Student: The target is NAD(P)H-dependent oxidoreductase subunit E from Lachnoclostridium edouardi: MNKNQQMSDEECKEVFEYYGKQKDKKSQEQLAAMLSEIQEICGFISPEMAEKAAETAGVKQTVIDSLVRLYPSLKAAPYRHKIVMCTGARCKENGSAPLIKMARELLKTDKNGLSSDKSILLETRDCLKQCKSGPNISVDGEIVNHIGEKELKQVIESLENKEKALY
The starting minibinder is: NNVREPLRKGIRMSMADIIAFIMSIPSPEERLRELEEIMEILAKQGEYELLAQSNKLYRIMKKEIEAQ

Modelled complex:
Amino acid sequence: MNKNQQMSDEECKEVFEYYGKQKDKKSQEQLAAMLSEIQEICGFISPEMAEKAAETAGVKQTVIDSLVRLYPSLKAAPYRHKIVMCTGARCKENGSAPLIKMARELLKTDKNGLSSDKSILLETRDCLKQCKSGPNISVDGEIVNHIGEKELKQVIESLENKEKALY
Amino acid sequence: NNVREPLRKGIRMSMADIIAFIMSIPSPEERLRELEEIMEILAKQGEYELLAQSNKLYRIMKKEIEAQ
């Protein structure tokens, strides 16, 4: 069962607060330890988490990116596309739960929300700030309102076809 | 010390070994001090995965002291 992204965000907040207070927060060993904890929570180091890690430690993001490349056990985000689906109460009333189940089945997501070829990340969040027009999803940052089963299948097929065209 | 000396010699230790040693210490404040010393050794040796796990344990123990 995939972890709700809100729970993962809360766990990472505690990590960032702790490491941001360390006197040696900029050292390679503390940066790597922080990234290791983030990866344990999230499965990989997303661009967003790399940015927050850099802000937390007071280093440039290129430092974080270099460390992720340097250490074989640290894994950058493997996906090229992200789908975010709403789990908020209004979206549930409009039928989001069966849509989320269908998306997981179509993508064959793992425990971290990655599709079987890892090209697509499926996340859930409690609010996309479009509740009146639900069910809503975000596709690479663009909100799609009033999504149903047909539209969701089309979105997923479109993203999968983009990955095949790169073959 | 049956954790710090093996670590300095490069003997592999598990997180379970570290936890067992730390929890054998009766004083919660002494536990934190000992863990801090272990974390310094781990950092110098580049054991960042054990350092990360030790940082987690440190936060757990500190919360327990603050809740007393």

Tutor: Every structure and binding effect here is predicted, not measured.

Student: On binder helix 4, Lys56 rests against target Glu37 and salt-bridges Glu40, while Lys63 pairs with target Glu14. With proline in place of Lys56 and arginine in place of Lys63, would binding suffer?

Tutor: Yes, predicted binding suffers badly, and no reliable complex emerges. Proline probably disrupts the helix besides removing a charge, though the two mutations can't be separated.

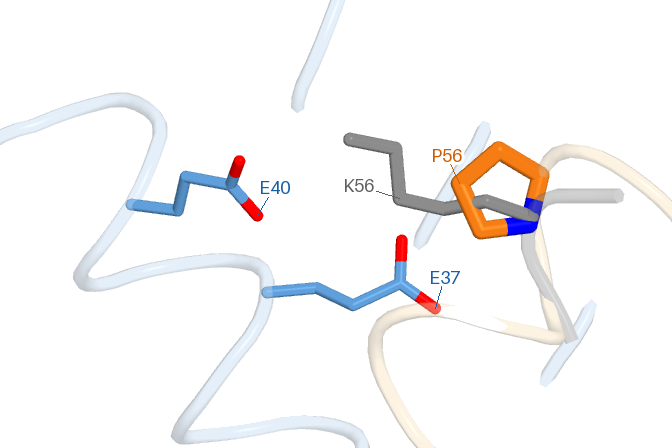
Proline (orange) in place of Lys56 (gray), overlaid on the starting pose near target Glu37 and Glu40 (blue). Each close-up shows one of several predicted models, with close polar atoms joined by dashes; the text counts only contacts that most of the models share.

Student: Binder Leu51 contacts target Glu29 and Ala33, and binder Ala52 also meets Ala33. Which way does affinity shift with methionine in place of each?

Tutor: Downward; it likely drops steeply, and the binder's placement becomes uncertain. Long side chains may not fit where the helices come so close.

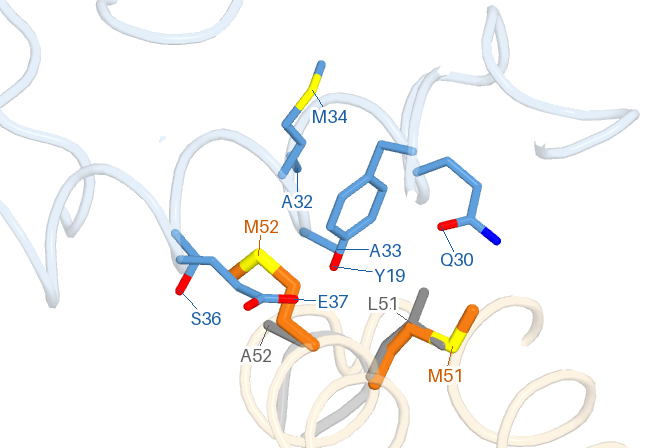
Methionines in place of Leu51 and Ala52, overlaid near target Gln30 and Ala33.

Student: Binder Tyr48 nestles against target Ala32, Ser36, Tyr71 and Leu74 and hydrogen-bonds to Ser73. Binder Glu49 grazes Ser36 and Ser73, and binder Arg59 lies on target Tyr18 and salt-bridges Glu37. Evaluate lysine in place of Tyr48, glutamine in place of Glu49, tyrosine in place of Lys56 and alanine in place of Arg59.

Tutor: Computed affinity decreases sharply, with no dependable docking. Losing aromatic packing and salt bridges together is probably too much.

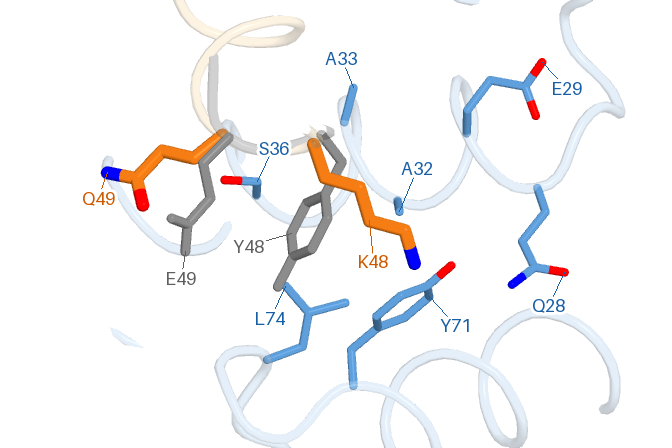
Lysine in place of Tyr48 and glutamine in place of Glu49, overlaid near target Ser36 and Tyr71.

Student: Up, down or flat: binding with methionine in place of Leu51, beside target Ala33, and arginine in place of Lys56, partner of target Glu40?

Tutor: Far down, by prediction, with no clear binding arrangement. The charge survives, so shape may matter. Both mutants containing Met51 fare poorly, but neither isolates it.

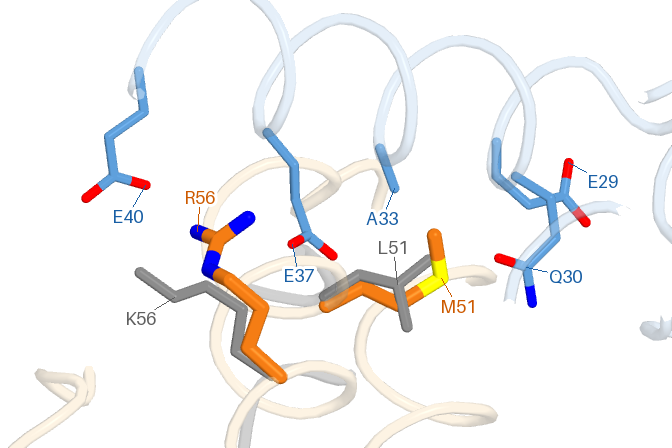
Methionine in place of Leu51 and arginine in place of Lys56, overlaid near target Ala33 and Glu40.

Student: I'm thinking about serine in place of Arg59 and tyrosine in place of Lys63, the partners of target Glu37 and Glu14. Worth it?

Tutor: Probably not; binding is predicted to fall heavily, leaving no trustworthy interface. Those glutamates presumably need positive partners.

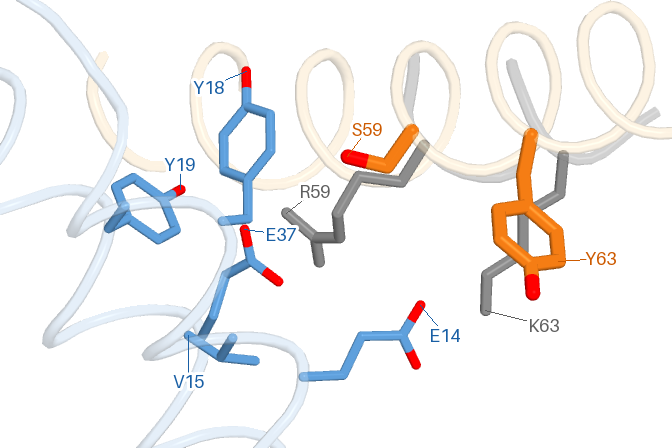
Serine in place of Arg59 and tyrosine in place of Lys63, overlaid near target Glu14 and Glu37.

Student: With valine in place of Ala52, against target Ala33, and arginine in place of Lys63, opposite target Glu14, would binding suffer?

Tutor: Yes, severely in the prediction, and the docking is doubtful. Branched valine may crowd a tight spot, though arginine could share the blame.

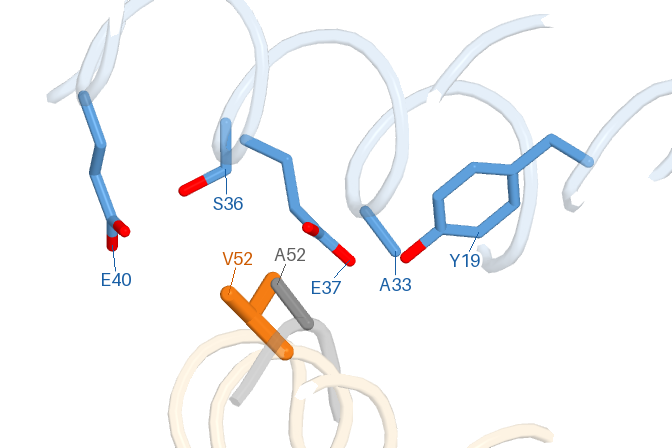
Valine in place of Ala52, near target Ala33, Ser36 and Glu37.

Student: Binder Asn55 hydrogen-bonds to target Tyr18, Tyr19 and Gln30, as binder Tyr48 does to Ser73. Predict the shift with phenylalanine in place of Tyr48 and histidine in place of Asn55.

Tutor: Downward; affinity likely plunges, and the complex is unresolved. Phenylalanine lacks the hydroxyl, and histidine's ring may not reproduce the small amide's hydrogen bonds. This mutant can't distinguish those effects.

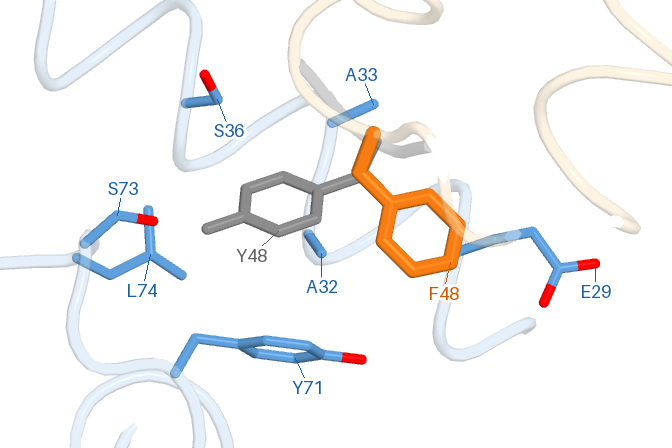
Phenylalanine in place of Tyr48, overlaid near target Tyr71, Ser73 and Leu74.

Student: Evaluate glycine in place of Glu49, which skims target Ser36 and Ser73, and methionine in place of Arg59, which meets target Tyr18 and Glu37.

Tutor: Predicted affinity decreases greatly, without a credible placement. Methionine cannot form the salt bridge, and glycine may loosen the helix.

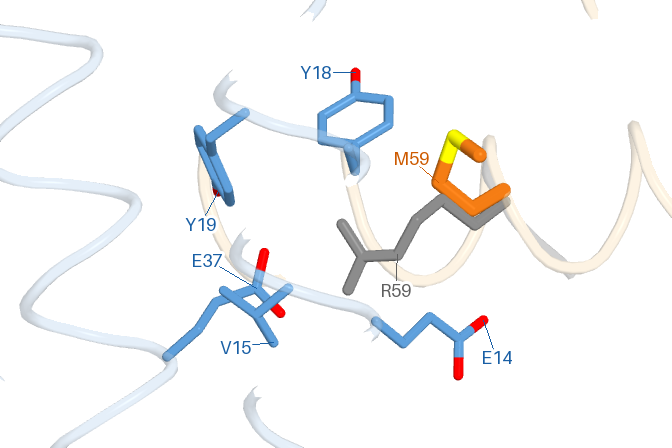
Methionine in place of Arg59, overlaid near target Tyr18 and Glu37.

Student: Up, down or flat: glycine in place of Leu51, which covers target Glu29 and Ala33, and lysine in place of Tyr58, which brushes target Tyr18?

Tutor: Down a long way, as modelled, with no settled interface. Stripping away leucine's side chain probably leaves a gap, and losing the ring may add to the cost.

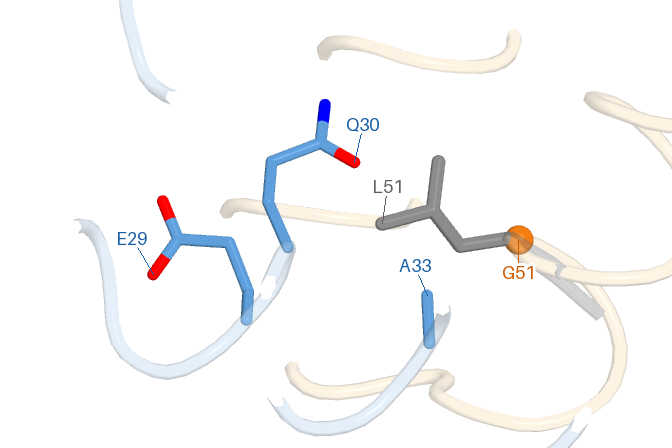
Glycine in place of Leu51, overlaid near target Glu29, Gln30 and Ala33.

Student: Ala43, on binder helix 3, touches target Glu29, and binder Lys63 pairs with Glu14. Are glutamate in place of Ala43 and asparagine in place of Lys63 worth it?

Tutor: Probably not; a large loss is predicted, and the contacts are uncertain. A more negative binder likely suits this acidic surface poorly. The starting design remains the parent.

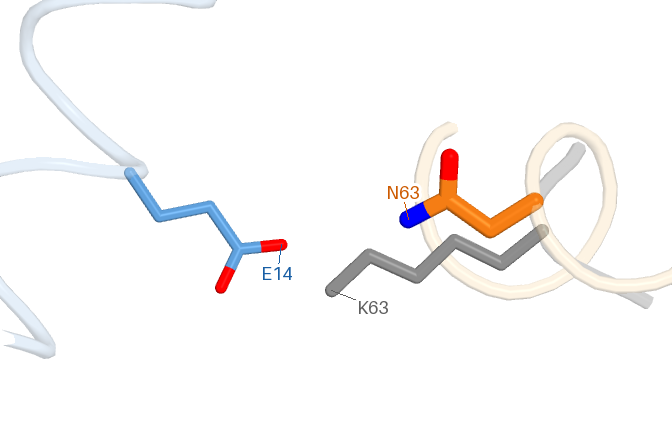
Asparagine in place of Lys63, overlaid near target Glu14.

Student: Binder Ile41 and Met61 make no lasting target contact, while Tyr48 and Glu49 lie by target Ser36 and Ser73. Would binding suffer with valine in place of Ile41, phenylalanine in place of Tyr48, and leucine in place of both Glu49 and Met61?

Tutor: No, predicted binding actually improves, and this mutant becomes the parent. Phe48 loses the hydrogen bond but still sits against target Ala32, Ser36, Tyr71 and Leu74. Leu49 remains marginal, and Val41 and Leu61 stay off the target. No single mutation earns the credit, but the hydroxyl seems dispensable, casting suspicion on the earlier His55.

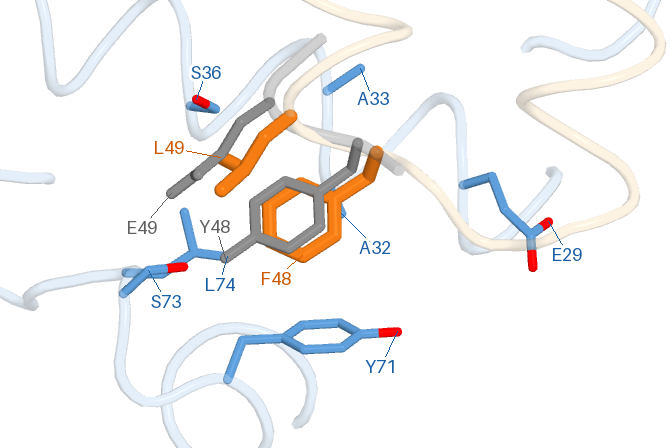
Phenylalanine in place of Tyr48 and leucine in place of Glu49, near target Ser36, Tyr71 and Ser73.

Student: Arg12, in a binder loop, has no regular target partner, and binder Gln53 hydrogen-bonds to target Glu40. Which way does affinity go with proline in place of Arg12 and lysine in place of Gln53?

Tutor: Upward; it likely rises, and both mutations carry forward. Neither new residue holds onto the target, and binder Lys56 lets go of Glu37 and Glu40, so the contacts don't explain the gain.

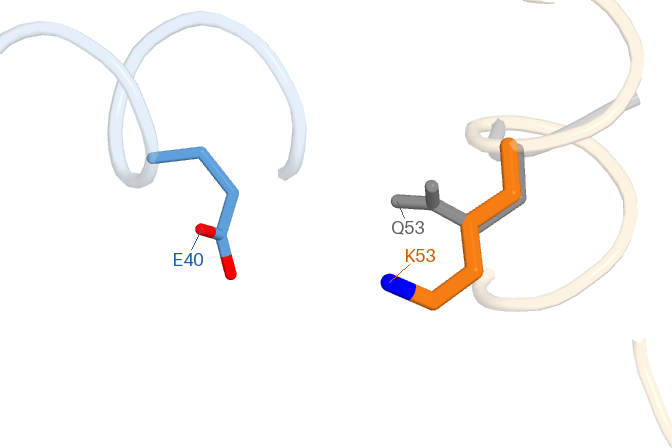
Lysine in place of Gln53, near target Glu40.

Student: Binder Phe48 and Leu49 lie by target Ser36, Ala52 meets target Ala33, and Asn55 retains its hydrogen bonds. Evaluate alanine in place of Phe48, methionine in place of Leu49, serine in place of Ala52 and aspartate in place of Asn55.

Tutor: Computed affinity decreases drastically, with no convincing complex. Plausible causes include the missing ring and aspartate's inability to donate side-chain hydrogen bonds.

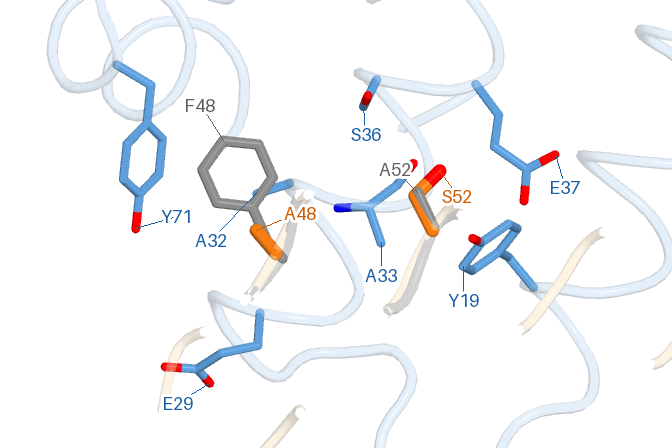
Alanine in place of Phe48 and serine in place of Ala52, overlaid on the parent's pose near target Ala33 and Tyr71.

Student: Binder Arg59 now bridges target Glu14 and Glu37 while lying on Tyr18, and binder Leu49 grazes Ser36 and Ser73. Up, down or flat: phenylalanine in place of Leu49 and lysine in place of Arg59?

Tutor: Sharply down in the prediction, with the placement unclear. Lysine may lack arginine's reach and broad charged tip, or the added ring may interfere.

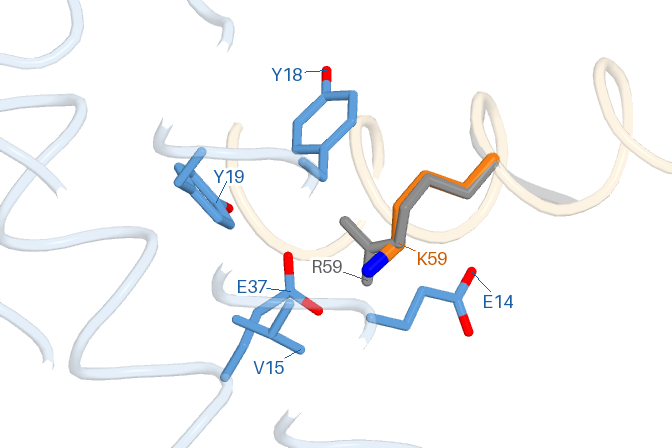
Lysine in place of Arg59, overlaid near target Glu14, Tyr18 and Glu37.

Student: Binder Ala43 now only skims target Glu29, and Phe48 occupies the patch by target Tyr71 and Leu74. Are glycine in place of Ala43 and tryptophan in place of Phe48 worth it?

Tutor: Probably not; binding is predicted to fall, so the parent stays. Trp48 keeps the same neighbours and adds Glu29, but the larger ring may fit awkwardly, or glycine may weaken helix 3.

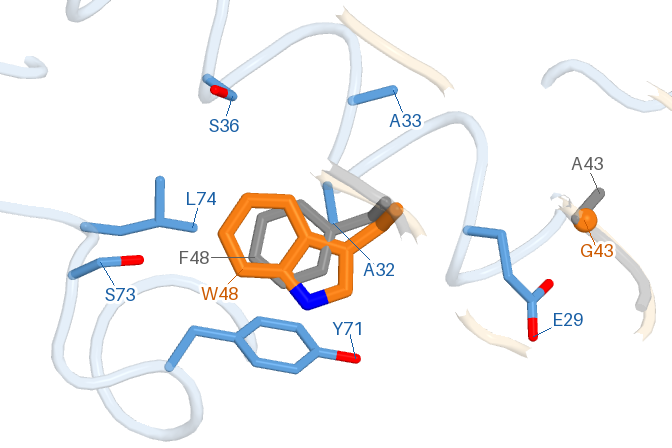
Glycine in place of Ala43 and tryptophan in place of Phe48, near target Glu29, Tyr71 and Leu74.

Student: Binder Met39 brushes target Tyr18, and binder Tyr58 now rests against it. With isoleucine in place of Met39 and tryptophan in place of Tyr58, would binding suffer?

Tutor: No, modelled binding actually improves, and both are kept. Ile39 still only brushes Tyr18, Trp58 lies against it, and binder Phe48 gains contact with target Ala33. The broader ring may cover Tyr18 better, though isoleucine could contribute.

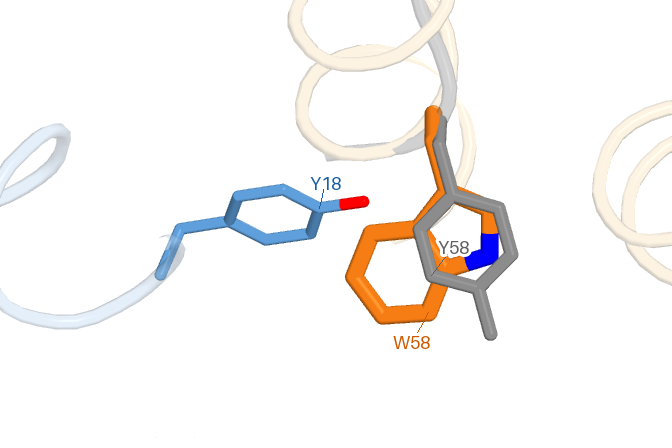
Tryptophan in place of Tyr58, beside target Tyr18.

Student: Which design is best overall?

Tutor: That last mutant, with a confidently modelled interface and far better predicted binding than the start: NNVREPLRKGIPMSMADIIAFIMSIPSPEERLRELEEIIEVLAKQGEFLLLAKSNKLWRILKKEIEAQ

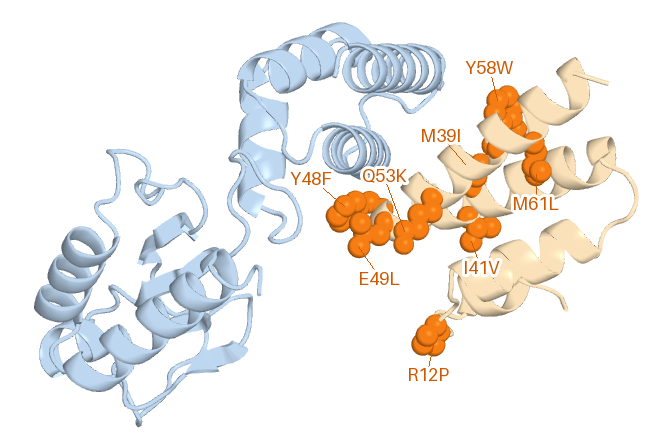
The final complex, with the target pale blue, the binder pale orange and mutated side chains as orange spheres.

Student: What does this target want from a binder?

Tutor: The predictions favor a helix with a snug nonpolar patch: Phe48 against target Ala32, Ala33, Ser36, Tyr71 and Leu74, with Leu51 and a small Ala52 flanking target Ala33. Further along, they favor an amide at binder position 55 for target Tyr18, Tyr19 and Gln30, a broad aromatic at 58 over Tyr18, and positive Arg59 and Lys63 facing target Glu37 and Glu14.

They disfavor proline or glycine in the contacting helices, extra bulk at 52, and losing the ring at 48, the amide at 55 or the charges at 59 and 63. Because the mutations all come in groups, each preference remains an inference.